An exposed phenylalanine, carried on a surface loop beside a leucine, is the most distinctive residue of this site on the target, a response regulator receiver protein. Near it lie a pair of tyrosines and several acidic side chains, so the surface mixes greasy patches with negative charge.

The target sequence was: MSNINILLVEDDRLNRELISDFLNPHGYNIINAEDGFEALEKLEDYYVDLILLDIQLPQMNGLEFIYKLKNNFLFTDIPVVALTAHAMLGDKKKFIDAGCDGYIPKPINVDVFESQVKQHLKNSEMVSVLQ

The starting design, a minibinder of 65 residues, was: PPSKEEILRFFREKYRGKTLEERLRLGEYYFRIFRRKAARSAGNPRLRDMYGEVADQLLIRAAAN

This is the structural model for those sequences.
């Protein structure tokens, strides 16, 4: 049974640890990046099934990162799920227009978080079949 | 999307200067990427087949001198 590789782009160590603690027991392999530049470096070396992106990143904002991913032929097929604060849900259209494949609101709800991640992986697979 | 020839030419550059071990790692990585692109192209058999061929060739070329 091969693990699903998730690239987590999050600058706060405690947030990275929290998300990893939620997901590791479900068999996900978490690849960490503290910002968009490190995330792009990791993508050169690791096959990634889904990107969890905290859009409030230092240095490179989340929209810029999504743009770079979706304009790179090697990475454009990787589903990108934004982790976004409730107050930023009004920006949902911007993220979708930039190529974001979904979002999960913060704070992370421990009771449903794995299911939300799993559903976004499944939705990406369904889109390719329906073509 | 780029042609098969454009993709393969690009990857000749990525393997340049690499050891066999480095090329095999890159080849497996690129194989998985293009297998995914093929799978996501199920509604376009020409593109699906092209990406499948690229995946195979990138793995073969990684092992070649």
């Amino acid at each position: 049974m091969s693990n699903i590789n998730i690239l987590l782009v999050e600058d706060d160590r405690l947030n990275r640890e929290l998300i990893s603690d939620f997901l590791n027991p479900h068999g996900y392999n978490i690849i960490n990046a503290e910002d968009g530049f490190e995330a792009l470096e990791k993508l050169e070396d690791y096959y990634v099934d889904l990107i969890l992106l905290d859009i409030q990143l230092p240095q490179m904002n989340g929209l810029e990162f999504i743009y770079k991913l979706k304009n790179n032929f090697l990475f454009t097929d990787i589903p990108v799920v934004a982790l976004t604060a409730h107050a930023m849900l009004g920006d949902k259209k911007k993220f979708i227009d930039a190529g974001c494949d979904g979002y999960i609101p913060k704070p992370i709800n421990v009771d449903v978080f794995e299911s939300q991640v799993k559903q976004h992986l499944k939705n990406s697979e369904m889109v390719s079949v329906l073509q | 999307p780029p042609s098969k020839e454009e993709i393969l030419r690009f990857f000749r550059e990525k393997y340049r200067g690499k050891t066999l071990e480095e090329r095999l790692r890159l080849g497996e990585y690129y194989f998985r990427i293009f297998r995914r692109k093929a799978a996501r192209s199920a509604g376009n058999p020409r593109l699906r087949d092209m990406y499948g061929e690229v995946a195979d060739q990138l793995l073969i070329r990684a092992a070649a001198n």

All structures and binding effects described here were predicted by computation, and none was measured in an experiment.

In the starting model, the binder's second helix supplied most of the interface. Its Arg25, Tyr29, Arg32, Ile33 and Arg36 lay along the target stretch from Leu43 to Val48, while its Lys37 and Arg40 formed salt bridges with target Asp77. The exposed phenylalanine, target Phe73, sat among binder Pro2, Ile7, Phe34, Lys37 and Tyr51, and neighbouring target Leu74 met binder Phe11 and Ile33. Each step mutated the running best binder and was ranked against it.

## Step 1: Lys37Phe

With Lys37Phe, the modelled interaction got much weaker. This lysine in helix 2 had rested against target Phe73, hydrogen bonded to its backbone and paired with target Asp77. A phenyl ring offers neither a donor nor a charge, which probably explains why the variant could not be placed reliably on the target. The starting design remained the running best.

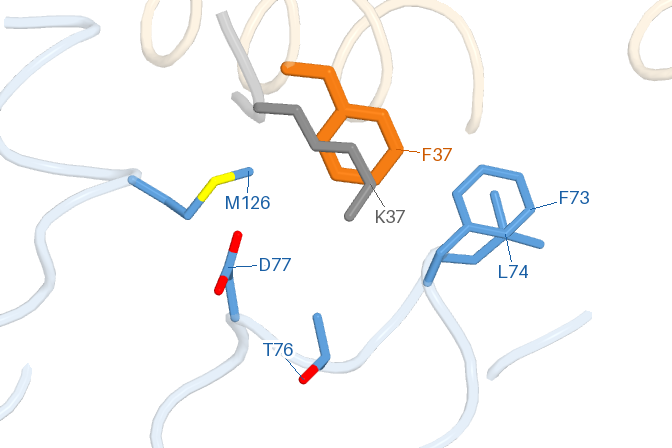
Lys37Phe, with the old side chain in gray, the new one in orange, and target residues including Phe73, Leu74 and Asp77 in blue. Throughout, dashed lines are the polar contacts of just the one model drawn; some don't hold up in repeat predictions, and the text doesn't count them.

## Step 2: Tyr29Phe + Tyr51Trp

Tyr29Phe + Tyr51Trp performed about the same as the running best in silico and was not kept. In helix 2, Phe29 lost the tyrosine's hydrogen bond to the backbone of target Leu43 but still lay against target Glu44, Tyr46 and Tyr47. In helix 3, Trp51 met target Phe73 as the tyrosine had. Unless the two effects cancelled, the hydroxyl at 29 was contributing little.

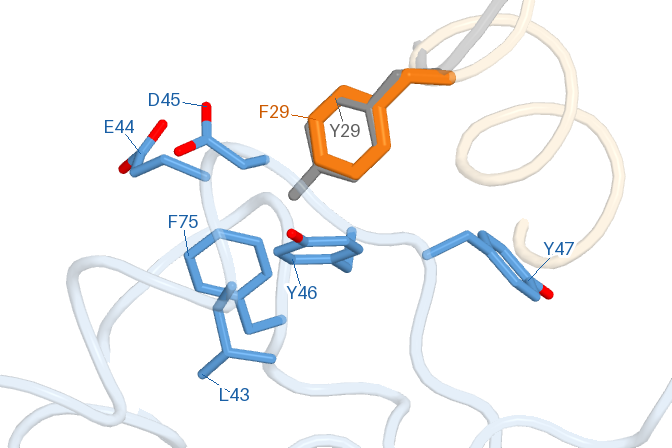
Tyr29Phe beside target Leu43, Glu44, Tyr46 and Tyr47.

## Step 3: Arg25Asn + Arg32Tyr

Arg25Asn + Arg32Tyr was strongly disfavored by the calculation and was dropped. Both positions are in helix 2, where Arg25 had donated a hydrogen bond to the backbone of target Asp45 and Arg32 had leaned on target Tyr47. The variant had no dependable binding geometry. Removing two positive charges opposite an acidic surface may have been costly, but this step alone could not divide the blame.

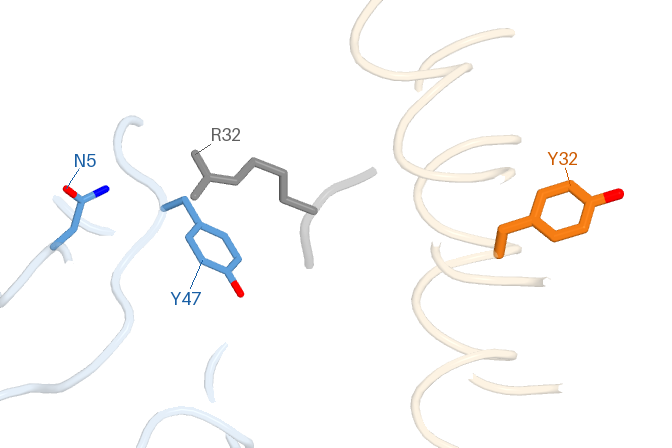
Arg32Tyr near target Asn5 and Tyr47, with the variant laid onto the earlier design's pose.

## Step 4: Ala39Arg

Ala39Arg outperformed the starting design in silico and became the running best. The alanine, in helix 2 at the rim of the interface, had only grazed target Ser128, and the arginine merely brushed target Tyr47 and Ser128. Such light contacts do not explain the gain, although extra positive charge may have suited the acidic site at longer range.

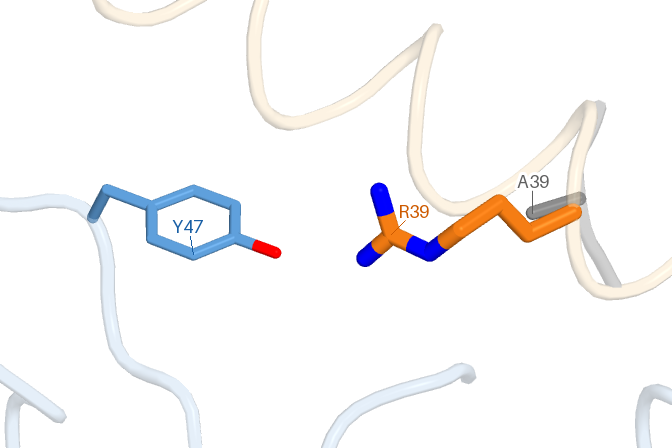
Ala39Arg shown with target Tyr47.

## Step 5: Phe11Ala + Arg36Leu

Phe11Ala + Arg36Leu weakened the modelled interaction, so the running best stood. Phe11 in helix 1 had covered target Leu74. Arg36 in helix 2 had lain against target Tyr47 and Asp77, hydrogen bonding to that tyrosine and to the backbone of target Val48. Alanine gives up hydrophobic surface and a leucine side chain cannot make hydrogen bonds, so either could have hurt. The variant's placement was too uncertain to show new contacts.

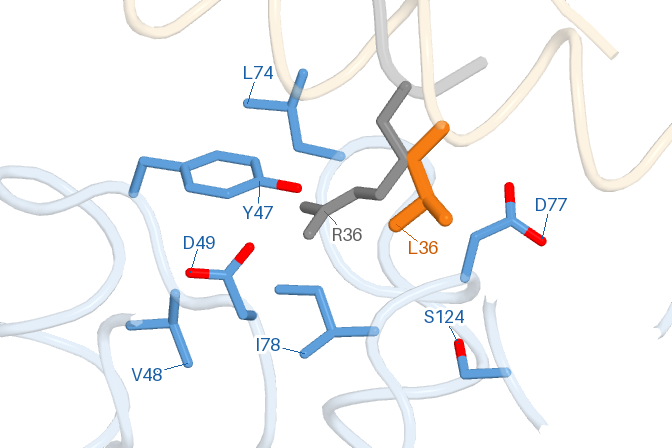
Arg36Leu among target Tyr47, Val48, Asp49 and Asp77.

## Step 6: Arg32Phe

On its own, Arg32Phe underperformed in silico and was set aside. The arginine had rested on target Tyr47, and one might expect a phenyl ring to do likewise, yet no well-defined complex emerged. The position seemed to want arginine's charge or flexibility more than an aromatic face, which would also fit the tyrosine in step 3.

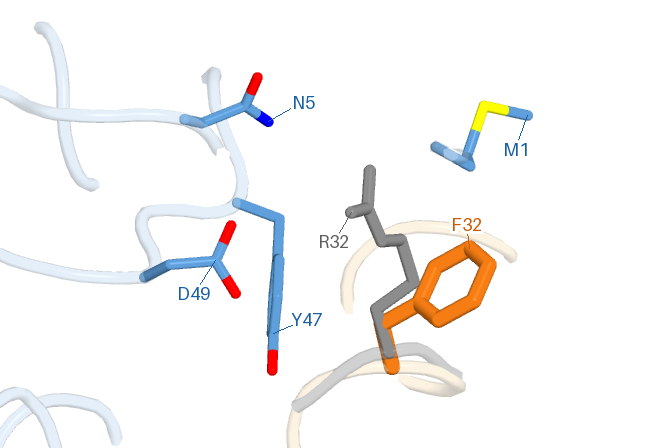
Arg32Phe near target Asn5, Tyr47 and Asp49.

## Step 7: Glu28Ala + Tyr29Lys

Glu28Ala + Tyr29Lys was disfavored by the calculation and went no further. Position 28 in helix 2 made no persistent target contact before or after. Lys29 kept the tyrosine's contacts with target Glu44, Tyr46 and Tyr47, and hydrogen bonded to the backbone of target Glu44 as well as Leu43. The contacts therefore do not explain the loss. Partly burying a charge may have cost more than the new bond returned, or removing Glu28 may have affected the binder itself.

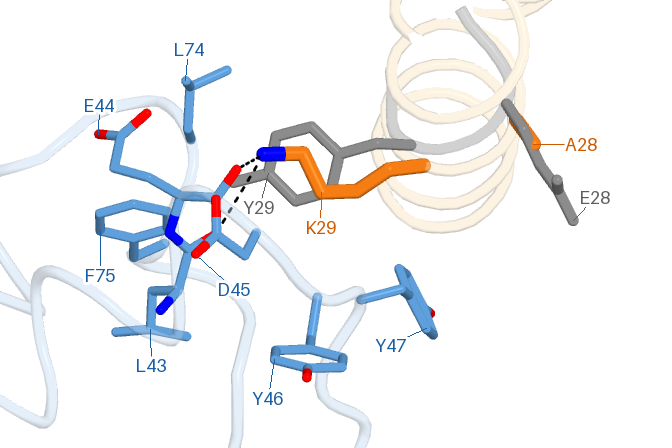
Glu28Ala + Tyr29Lys opposite the target stretch from Leu43 to Tyr47.

## Step 8: Arg25His + Arg36Trp

After Arg25His + Arg36Trp, the modelled interaction was far weaker, and neither mutation was retained. The variant found no trustworthy position on the target. In the running best, Arg25 only skimmed target Asp45, whereas Arg36 held its hydrogen bonds to target Tyr47 and Val48. That made the bulky tryptophan the likelier cause, though the pair did not isolate it.

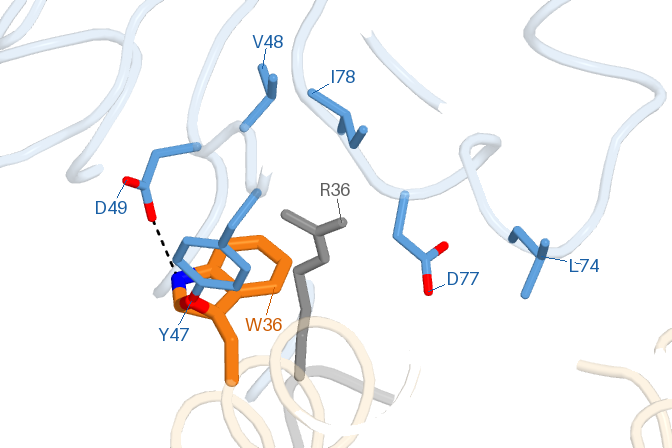
Arg36Trp among target Tyr47, Val48, Asp77 and Ile78.

## Step 9: Arg36Tyr

Arg36Tyr underperformed by a wide margin in silico, leaving the running best unchanged. With no other mutation present, replacing the arginine that spanned target Tyr47, Val48 and Asp77 was enough to leave the binding mode unresolved. Leucine, tryptophan and tyrosine had now all appeared here in disfavored variants. The likely requirement was a long, positive side chain able to donate hydrogen bonds in several directions.

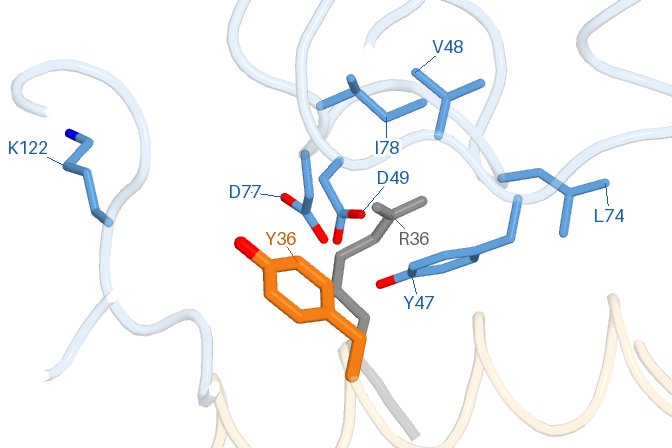
Arg36Tyr with target Tyr47, Val48, Asp49 and Asp77.

## Step 10: Asn44His

Asn44His left the modelled interaction essentially unchanged and was not adopted. The asparagine, in the binder loop after helix 2, had no lasting contact with the target, and the histidine just reached target Gln131. A glancing touch on the last residue of a chain would be expected to add little.

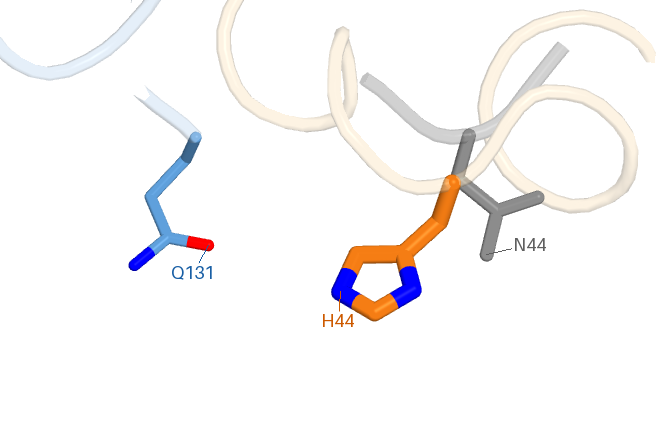
Asn44His near target Gln131.

## Step 11: Tyr29Ile

With Tyr29Ile, the modelled interaction got much stronger, and the mutation joined Ala39Arg in the running best. Isoleucine gave up the hydrogen bond to target Leu43, stayed against target Tyr46 and Tyr47, and exchanged contact with target Glu44 for Asp45.

Losing the hydroxyl was probably not the reason, since the variant carrying Phe29 had made no difference. The variant carrying Lys29 had added polar bonding and fared worse. A reasonable reading is that a compact, branched hydrocarbon fitted this patch better than a flat ring or a long charged chain.

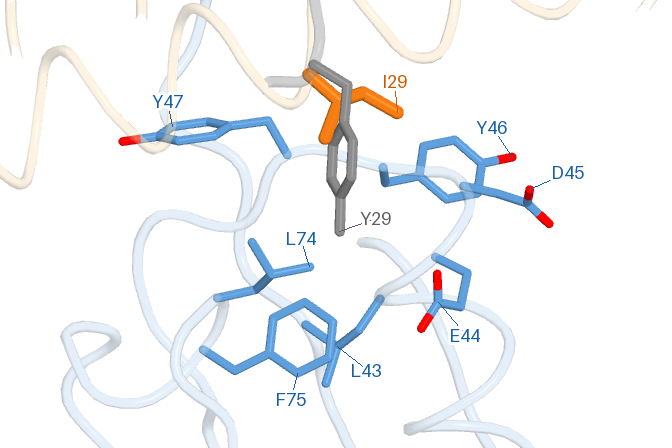
Tyr29Ile against target Glu44, Asp45, Tyr46 and Tyr47.

## Step 12: Ser41Asn + Leu58Ala

Ser41Asn + Leu58Ala was favored by the calculation, and both mutations were carried forward. Ser41, late in helix 2, had made no regular target contact, and the asparagine only grazed target Gln131. Position 58 in helix 3 had no steady target partner in either form. Elsewhere, binder Phe10 replaced Phe11 against target Leu74. The direct contacts explain little, but that exchange suggested a small adjustment in how the binder's helices sat.

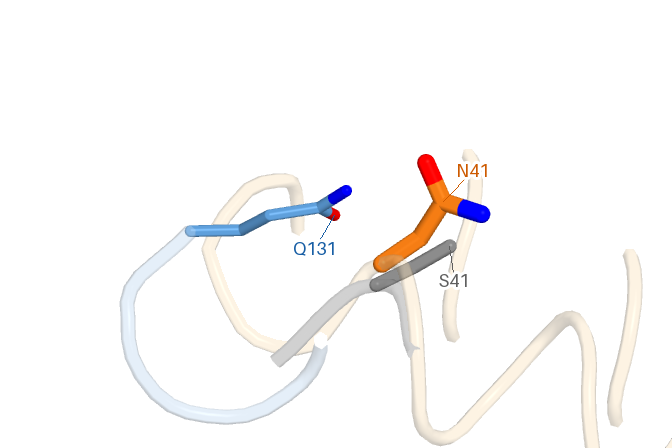
Ser41Asn near target Gln131.

## Step 13: Asn41Ser

The reversion Asn41Ser made no appreciable difference in silico, so the running best kept Asn41. Serine lost the faint touch on target Gln131 at no evident cost. Because Ala58 was still present, this pointed to Leu58Ala as the main source of the previous gain, perhaps acting through the binder's internal packing.

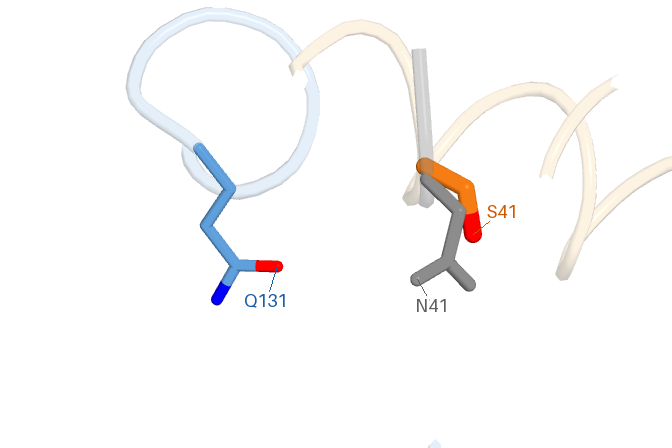
Asn41Ser shown with target Gln131.

## Step 14: Lys37Trp

Lys37Trp underperformed the running best in silico and was discarded. Tryptophan still lay against target Phe73, but lost the hydrogen bond to its backbone and the salt bridge to target Asp77.

The effects spread along the interface. Binder Phe34 left target Phe73, and binder Arg40 lost its packing against target Asp77 and its bond to the backbone of target Ser124. In exchange, binder Phe10 reached Phe73, while binder Arg36 and Arg39 formed salt bridges with target Asp77 and Glu125, respectively. Those additions apparently did not make up for the losses.

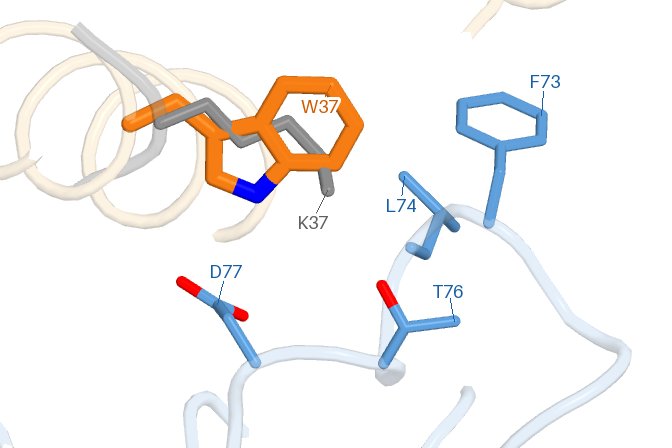
Lys37Trp beside target Phe73, Leu74, Thr76 and Asp77.

## Step 15: Lys37Glu

Lys37Glu was heavily disfavored by the calculation, and the lysine stayed. Glutamate lost the contacts with target Phe73 and put a negative charge next to target Asp77, where there had been a salt bridge. Binder Tyr51 also came off Phe73, although binder Phe10 and Tyr30 picked up target Phe73 and Leu74, respectively. Repulsion probably contributed, but the uncharged phenylalanine and tryptophan had fared poorly too, suggesting that lysine's own polar interactions mattered.

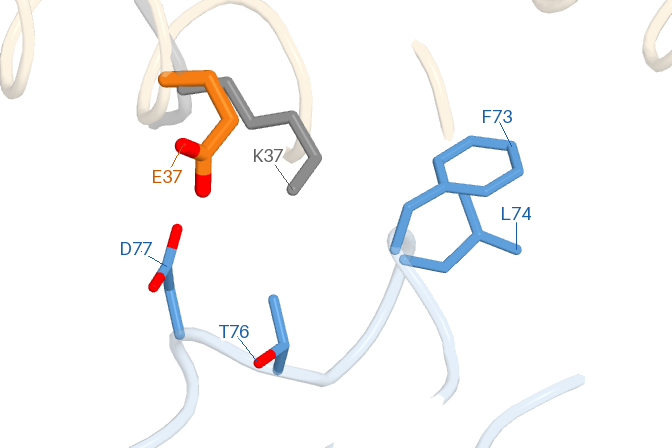
Lys37Glu beside target Phe73 and Asp77.

## Step 16: Gly43Ala

Gly43Ala came out about level with the running best in silico and was not taken up. Glycine and alanine at this binder loop position each made only marginal contact with target Gln131. The added methyl group seemed to find nothing useful to bury against.

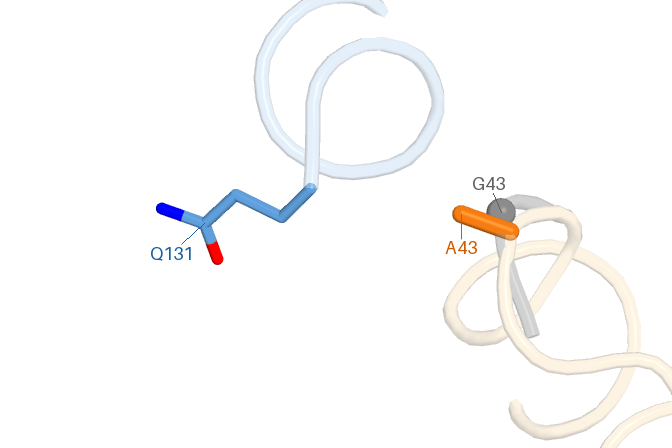
Gly43Ala near target Gln131.

## Step 17: Arg25Asn

Tried alone, Arg25Asn was neither favored nor disfavored by the calculation, and Arg25 was retained. In the running best, the arginine formed a salt bridge and a backbone hydrogen bond with target Asp45. Asparagine scarcely reached that residue, while binder Arg40 gained a hydrogen bond to target Ser124. The salt bridge may have been worth little, as is common where water competes, or the new bond may have compensated. The result also suggested that Arg32Tyr drove the loss in step 3, although the surrounding design had since changed.

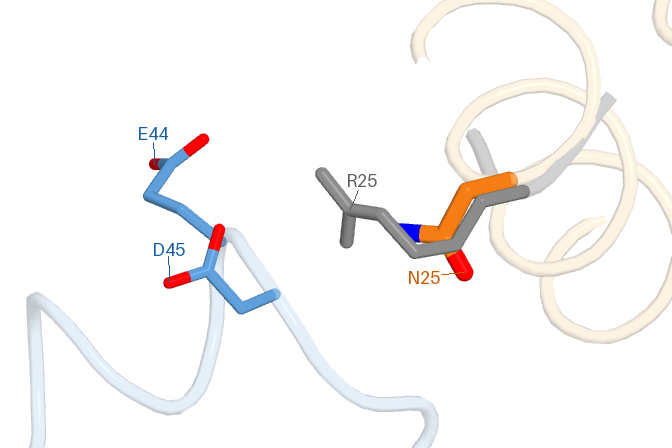
Arg25Asn opposite target Glu44 and Asp45.

## The overall best

The best design was the one from step 12, carrying Tyr29Ile + Ala39Arg + Ser41Asn + Leu58Ala. It far outperformed the start in silico, and its interface was predicted with confidence.

Its sequence was: PPSKEEILRFFREKYRGKTLEERLRLGEIYFRIFRRKARRNAGNPRLRDMYGEVADQALIRAAAN

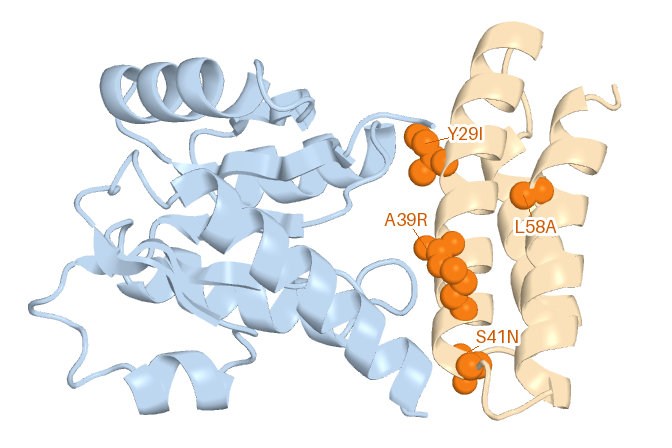
The whole final complex, with the target in pale blue, the binder in pale orange, and the side chains that differ from the start as orange spheres.

## What this target wants

The predictions favored a helix presenting long, positive side chains to target Tyr47 and Asp77. Binder Arg36 and Lys37 had the clearest support, each lying against an aromatic ring while hydrogen bonding to the target backbone, and arginine was also preferred at 32, against Tyr47. At binder position 29, the calculation favored compact, branched isoleucine against target Asp45 and Tyr46.

In the final model, binder Pro2, Phe10, Ile33, Phe34 and Tyr51 gave target Phe73 and Leu74 a hydrophobic cover, while binder Lys14 and Arg40 paired with target Glu44 and Asp77, respectively. None of these was tested alone. Away from the central contacts, the predictions favored arginine at binder position 39 and, by inference, alanine at 58, and were largely indifferent to the single mutations at 25, 41, 43 and 44.

The changes to avoid, by these predictions, were aromatic replacements at binder positions 32, 36 and 37, and a negative charge facing target Asp77. Although the site displayed aromatic rings, the calculation preferred to meet them at these positions with arginine or lysine, which can pack, donate hydrogen bonds and complement the nearby acids all at once.